The target is a Streptomyces killer toxin-like beta/gamma crystallin domain-containing protein from an unclassified Amycolatopsis.

Target sequence: MSIVIPVGVAEATDIVPCAGRDDFLNITVHPINDSSYEQCFANAGVHSVYNKWGNGGAMWLDKFWTGNNRVQWYGDGRWQPENPVDKWVLFSFPGHPGGVRIEQIRIL

Starting binder: NNMTEEEMKEEVVRASELIKRSLEVMEKIKETEDPEERKEYLDELEELLEEAKAILKRLEKAGYDIPGPNDQLAYLLMGQILLKRYRQ

A model of the two together, with the target as the first chain:
Amino acid sequence: MSIVIPVGVAEATDIVPCAGRDDFLNITVHPINDSSYEQCFANAGVHSVYNKWGNGGAMWLDKFWTGNNRVQWYGDGRWQPENPVDKWVLFSFPGHPGGVRIEQIRIL
Amino acid sequence: NNMTEEEMKEEVVRASELIKRSLEVMEKIKETEDPEERKEYLDELEELLEEAKAILKRLEKAGYDIPGPNDQLAYLLMGQILLKRYRQ
């Protein structure tokens, strides 16, 4: 009972289904006072981070797995980290149990 | 929430059917050159996504693991983004 995504539809959006792929950028994010969920990206560029219902609003980044990508996030007015996180890294925020503010994520 | 397992399964199936149809409609929106026909597909897409979203929200509040936070939620978001791009 699989749903097949037409290629043209996937190319028209920033996100991709995670689909069990470990080579995608996989971010774990949450809106304020709500549960966390995963969102995946496969293409180079700057991607907006939406809540799971397609609305805007403040989002917090709990962790991310870079997969086959080099990654920065935009939050608190800057792209960070200054030196992008390398491929095949699980990056977390142990000093920030509620995550860090995120608006966009970049695959270099 | 006191939703039965059978009720939760029925809602999951309905949401999956709506999302499957929405993917088909998204393809039609991209293929159609006639603006009137495309508008009809955009209207249908909006209705499908609103119903699917409502179902997924009910399942989440009931504590049911939403099938496809990696798939169904991604498909919902893809539809919302495409809708915004064609109506801006």
């Amino acid at each position: 009972m699989s749903i097949v995504i037409p290629v043209g539809v996937a190319e028209a959006t920033d996100i991709v289904p995670c689909a069990g792929r470990d080579d995608f950028l996989n971010i774990t994010v949450h809106p304020i006072n709500d549960s966390s969920y995963e969102q995946c990206f496969a293409n180079a560029g700057v991607h907006s981070v939406y809540n799971k219902w397609g609305n805007g609003g403040a989002m917090w980044l709990d962790k991310f797995w870079t997969g086959n990508n080099r990654v920065q996030w935009y939050g608190d007015g800057r792209w960070q980290p200054e030196n992008p996180v390398d491929k095949w890294v699980l990056f977390s925020f142990p000093g920030h149990p509620g995550g860090v503010r995120i608006e966009q994520i970049r695959i270099l | 929430n006191n939703m039965t397992e059978e009720e939760m399964k029925e809602e999951v199936v309905r949401a999956s059917e709506l999302i499957k149809r929405s993917l088909e409609v998204m393809e039609k929106i991209k293929e159609t050159e006639d603006p009137e026909e495309r508008k009809e597909y955009l209207d249908e897409l909006e209705e499908l996504l609103e119903e699917a979203k409502a179902i997924l929200k009910r399942l989440e509040k009931a504590g049911y693991d939403i099938p496809g936070p990696n798939d169904q939620l991604a498909y919902l978001l893809m539809g919302q983004i495409l809708l915004k791009r064609y109506r801006q």

All structures and binding changes here are computed predictions, not measurements.

## Variant 1

Is the K30E, E60F, L73F variant predicted to bind more strongly than the starting binder, our first incumbent?

Prediction: No, it appears to bind more weakly and cannot be placed reliably. In the incumbent, Lys30 hydrogen-bonds to the backbone of target Gly8, Glu60 forms a salt bridge with target Lys52, and Leu73 lies against target Lys52 and Trp53. Reversing one charge and removing another could disrupt both polar links, though no single mutation can be blamed.

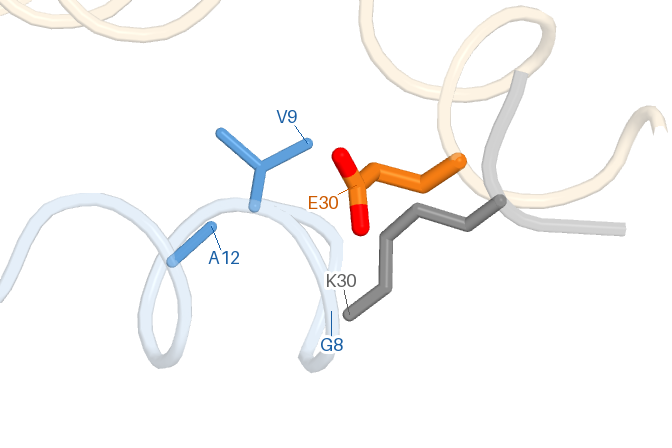
K30E near target Gly8, Val9 and Ala12, with the old side chain gray, the new one orange and target residues blue. Only one of the repeated predictions is pictured each time, with dashes for its possible hydrogen bonds; only those that persist from model to model count as bonds in the text.

## Variant 2

True or false: Q80R with I81M strengthens binding.

Prediction: False; binding gets weaker, and the pose is uncertain. Binder Gln80 only grazes target Trp53, while Ile81 rests on target Thr13 and Tyr50. Flexible methionine may fit there less well than branched isoleucine.

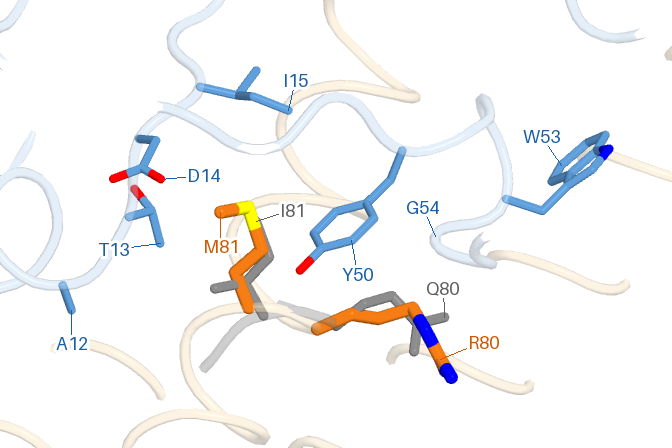
I81M and Q80R near target Thr13, Tyr50 and Trp53.

## Variant 3

Gain, loss or no change from L77A?

Prediction: Loss. Binder Leu77 sits against target Ile15 and Lys52, and the variant has no dependable pose. Alanine offers less nonpolar surface, which may matter in this incumbent.

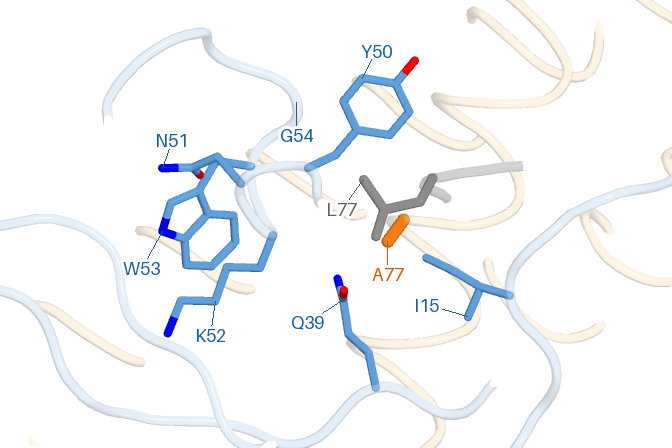
L77A near target Ile15, Tyr50 and Lys52.

## Variant 4

Is the P69A, Q80R variant predicted to bind more strongly?

Prediction: Yes, it appears to, and it becomes the incumbent. Binder Ala69 gives up proline's faint contact with target Glu38, and Arg80 brushes target Trp53 and Gly54. Elsewhere, binder Asp71 now meets target Pro17 and hydrogen-bonds to the Cys18 backbone. Removing proline may let the start of the binder's third helix settle differently. Q80R is evidently tolerated in this pairing.

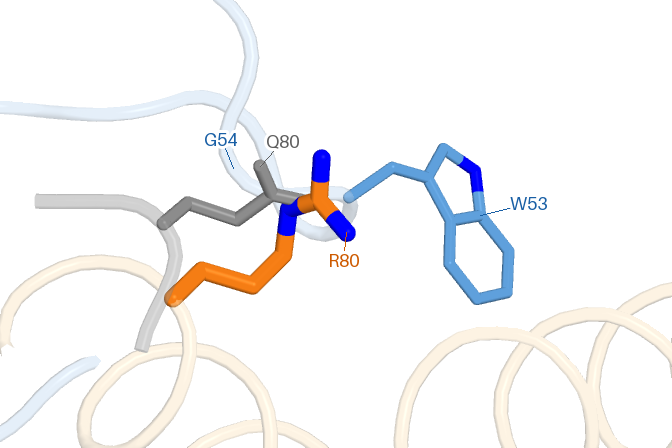
Q80R beside target Trp53 and Gly54.

## Variant 5

True or false: K84L strengthens binding.

Prediction: False; binding is essentially unchanged, so the incumbent stays. Binder Lys84 has only marginal contact with target Tyr50, and leucine finds no lasting partner. A hydrophobic side chain probably gains little with nothing to bury against.

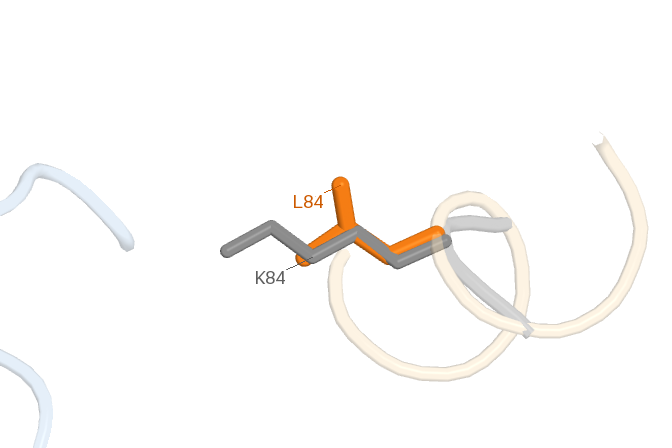
K84L, with the old binder laid onto the new pose and no target residue close enough to draw.

## Variant 6

Gain, loss or no change from E60Q with M78Y?

Prediction: A large loss, with no reliable placement. Binder Glu60 pairs with target Lys52 but also lies near the like-charged target Asp34, so glutamine would remove both an attraction and a repulsion. Binder Met78 lightly touches target Ile15 and Pro17, where a rigid tyrosine ring may be hard to accommodate.

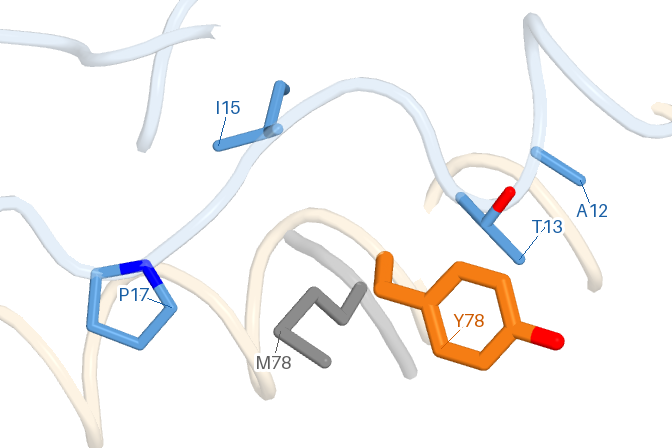
M78Y near target Thr13, Ile15 and Pro17.

## Variant 7

Is the D43E, K57Q variant predicted to bind more strongly?

Prediction: No, it appears comparable and is not kept. Binder position 43 stays off the interface, and Gln57 leans on target Trp53 as lysine does. That contact seems to need the side chain's carbons more than its charge.

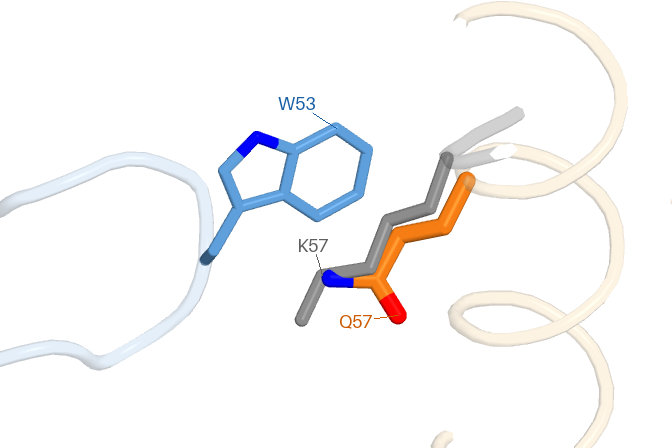
K57Q beside target Trp53.

## Variant 8

True or false: combining N70R, R80V and R85M strengthens binding.

Prediction: False; binding gets much weaker, and the binder's position is unresolved. In the incumbent, Asn70 contacts target Glu38, Arg80 skims target Trp53 and Gly54, and Arg85 skims target Ala12. Arginine near a glutamate looks attractive, but any benefit may be outweighed by its bulk or by losing two polar side chains.

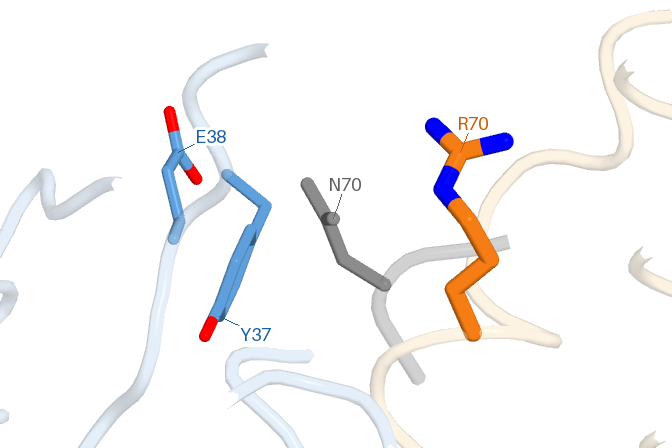
N70R near target Tyr37 and Glu38, with the variant laid onto the earlier design's pose.

## Variant 9

Gain, loss or no change from L73Y?

Prediction: Gain, giving a new incumbent. Binder Tyr73 keeps leucine's contacts with target Lys52 and Trp53 and extends to target Tyr37. Binder Glu60 also comes to rest on target Trp53. The larger ring probably covers this aromatic patch better, suggesting that ring size alone was not the trouble with L73F in variant 1.

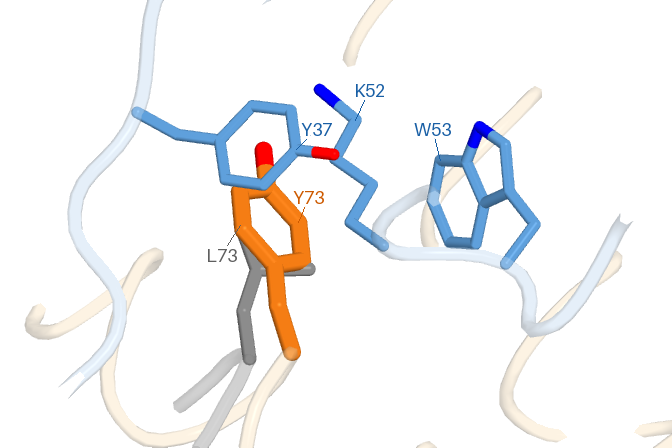
L73Y among target Tyr37, Lys52 and Trp53.

## Variant 10

Is the M26L, E60V, L82H variant predicted to bind more strongly?

Prediction: No, it appears comparable, and the incumbent stands. Binder Val60 still touches target Trp53 but cannot form the Lys52 salt bridge. Leu26 loses target Val9, His82 loses slight contacts with target Ala12 and Thr13, and the binder's first helix sheds contacts with target Ile3, Pro6 and Gly8. These losses do not explain the level outcome, but the salt bridge seems dispensable here.

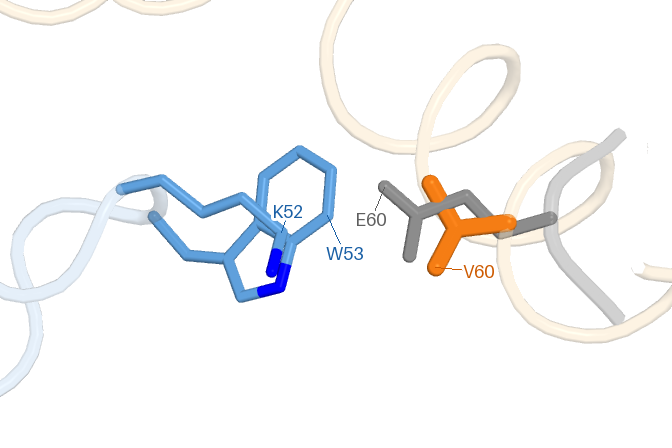
E60V beside target Lys52 and Trp53.

## Variant 11

True or false: A74N with L77F strengthens binding.

Prediction: False; binding gets far weaker, with no trustworthy pose. Binder Ala74 sits on target Pro17, and Leu77 fits among target Ile15, Tyr50 and Lys52. Both mutations add bulk to the middle of the interface, so crowding is a plausible cause.

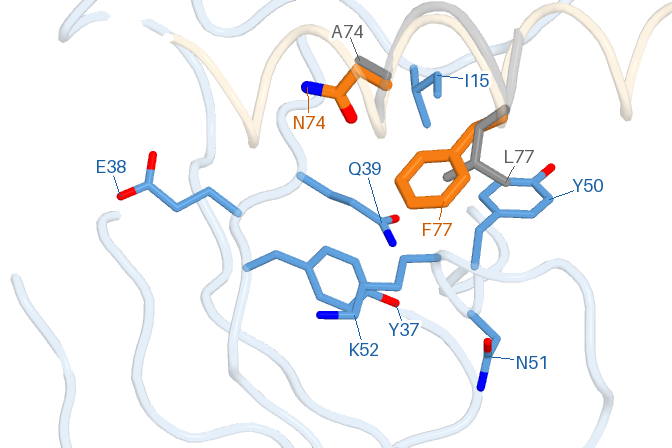
L77F and A74N near target Ile15, Tyr50 and Lys52.

## Variant 12

Gain, loss or no change from L23I, L77A and L83I?

Prediction: Gain, and all three carry forward. Binder Ile23 adds target Pro6 to its Ile3 contact, Ala77 retains only target Tyr50, and position 83 stays off the interface. Binder Lys53 and Arg80 gain hydrogen bonds to the backbone of target Trp53 and Asn51, respectively, while Arg85 loses a salt bridge with target Asp14.

Alanine may let that target loop approach more closely. Since L77A alone is unfavorable in variant 3, its effect seems to depend on the surrounding sequence.

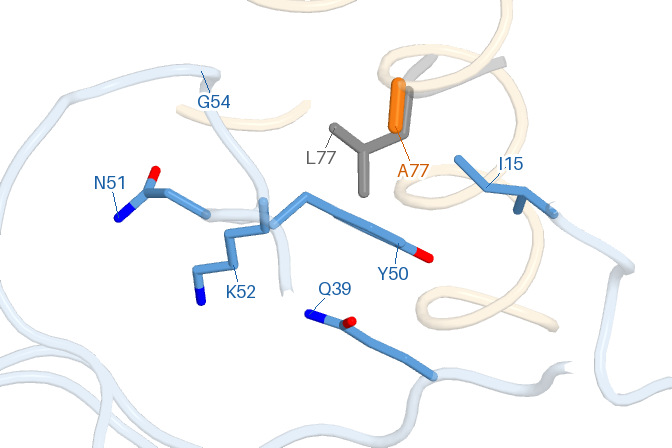
L77A near target Ile15, Tyr50, Asn51 and Lys52.

## Variant 13

Is the K57R, E60P, L82H variant predicted to bind more strongly?

Prediction: No, it appears to bind much more weakly. Binder Arg57 keeps target Trp53, and His82 shifts from target Thr13 to Val9. Pro60 loses target Lys52 and Trp53, and binder Leu76 also leaves that tryptophan. Because variant 10 tolerates both L82H and loss of the salt bridge, proline distorting the second helix is the likeliest explanation.

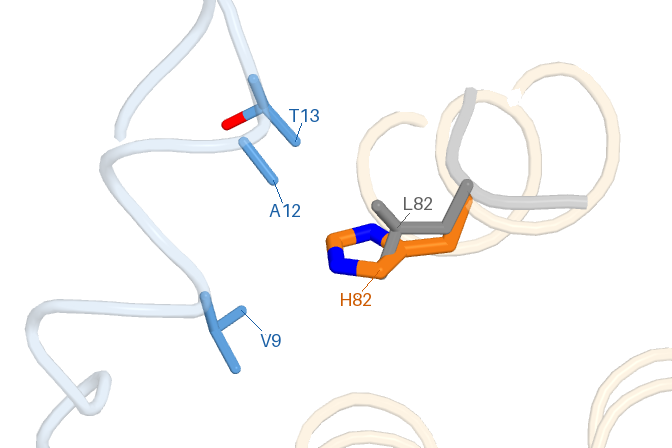
L82H near target Val9, Ala12 and Thr13.

## Variant 14

True or false: combining K30H, K57V and D71F strengthens binding.

Prediction: False; binding drops sharply, and no clear pose emerges. In the incumbent, Lys30 hydrogen-bonds to the backbone of target Gly8, Asp71 does so to target Cys18 and Ala19, and Lys57 lies on target Trp53. Phenylalanine cannot replace aspartate's bonds, and histidine and valine lack lysine's reach, so any of the three could contribute.

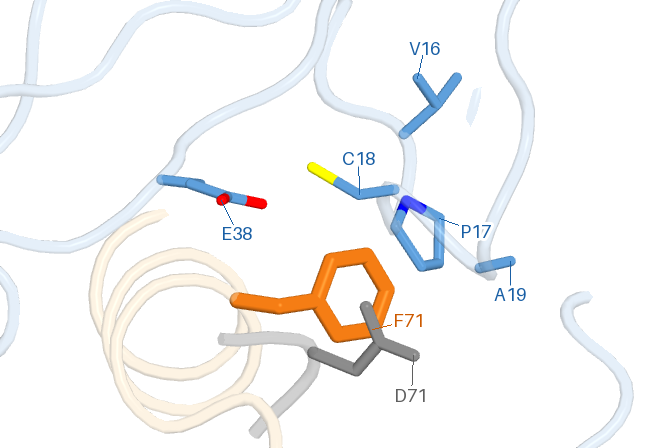
D71F near target Pro17, Cys18 and Ala19, with the variant laid onto the earlier design's pose.

## Variant 15

Gain, loss or no change from S16R?

Prediction: Loss. Binder Ser16 touches target Met1, whereas arginine makes no stable contact, and binder Lys30 loses target Ala12. A long, charged side chain may suit the target's amino terminus poorly and nudge the first helix.

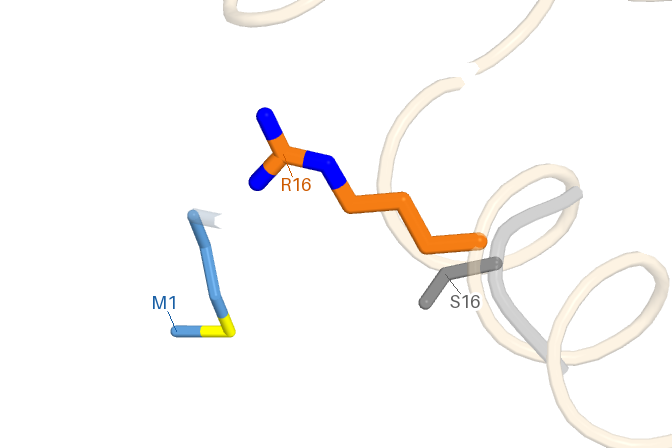
S16R beside target Met1.

## Variant 16

Is the E40K, I66V, R85K variant predicted to bind more strongly?

Prediction: Yes, it appears to, and it replaces the incumbent. Binder positions 40 and 66 remain off the interface, and Lys85 keeps arginine's hydrogen bond to the target Ala12 backbone. Binder Tyr75 gains a bond to the target Val4 backbone, Ala74 regains target Pro17, and Met78 reaches target Ala10, while contacts with target Ile3 and Ile5 are lost. The binder seems to settle differently, but the contacts do not show which mutation is responsible.

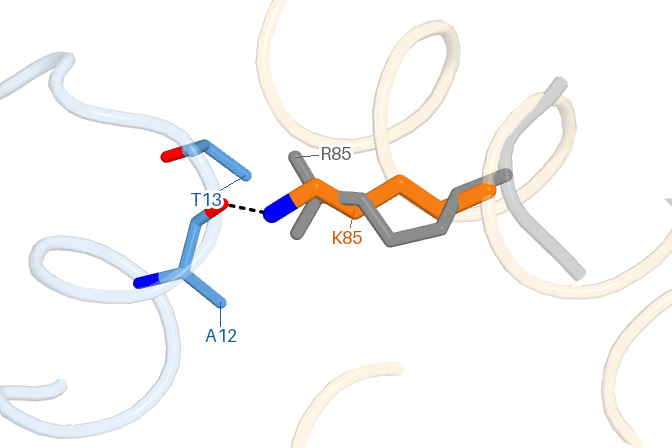
R85K beside target Ala12 and Thr13.

## Variant 17

True or false: L76M with R80K strengthens binding.

Prediction: False; binding gets much weaker. Binder Met76 only grazes target Lys52 and Trp53, where leucine sits firmly on the tryptophan. Lys80 still touches target Gly54 but loses arginine's hydrogen bonds to the Asn51 and Lys52 backbone, perhaps because one amino group cannot span both. A new bond from binder Glu60 to target Ser35 does not appear to compensate.

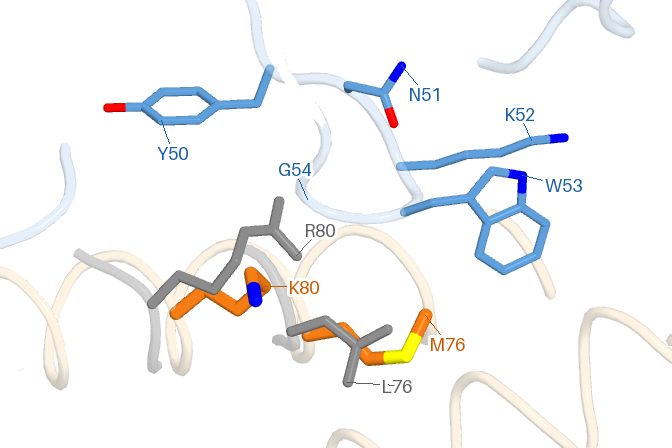
R80K and L76M along target Tyr50 to Gly54.

## What the predictions favor

Variant 16 is the best overall, with a confidently modelled interface and much stronger predicted binding than the start. It carries L23I, E40K, I66V, P69A, L73Y, L77A, Q80R, L83I and R85K.

Final binder: NNMTEEEMKEEVVRASELIKRSIEVMEKIKETEDPEERKKYLDELEELLEEAKAILKRLEKAGYDVPGANDQYAYLAMGRILIKKYRQ

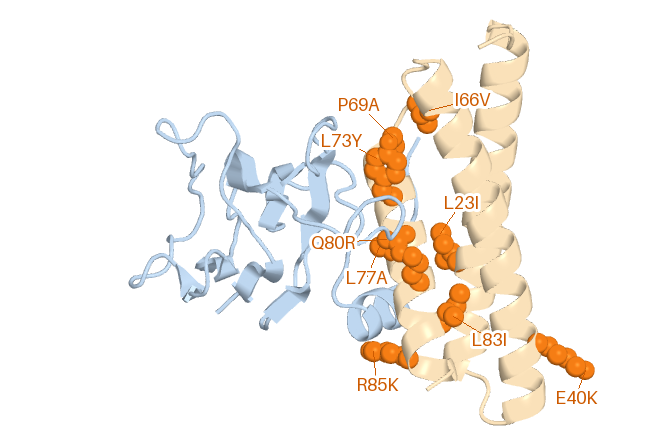
The final complex, with the target pale blue, the binder pale orange and side chains that differ from the start shown as orange spheres.

The predictions favor close packing around target Trp53, supplied by binder Lys53, Leu56, Lys57, Tyr73 and Leu76. Tyrosine at 73, which also reaches target Tyr37, is the only mutation predicted to help on its own. Small binder residues at 74 and 77 face target Pro17 and Tyr50, although Ala77 is favorable only in combination. Nonpolar binder Met26, Met78, Ile81 and Leu82 together cover target Val9, Thr13 and Ile15.

The favored polar side chains mostly bond to the target's backbone: binder Lys30 to Gly8, Asp71 to Cys18 and Ala19, Arg80 to Asn51 and Lys52, and Lys85 to Ala12. Binder Lys57 and Glu60 seem able to give up their charges.

The predictions discourage arginine at binder position 16. With less certainty, since these mutations come in groups, they also discourage proline at 60, added bulk at 74, 77 and 78, and replacing Lys30, Asp71, Leu76 or Arg80.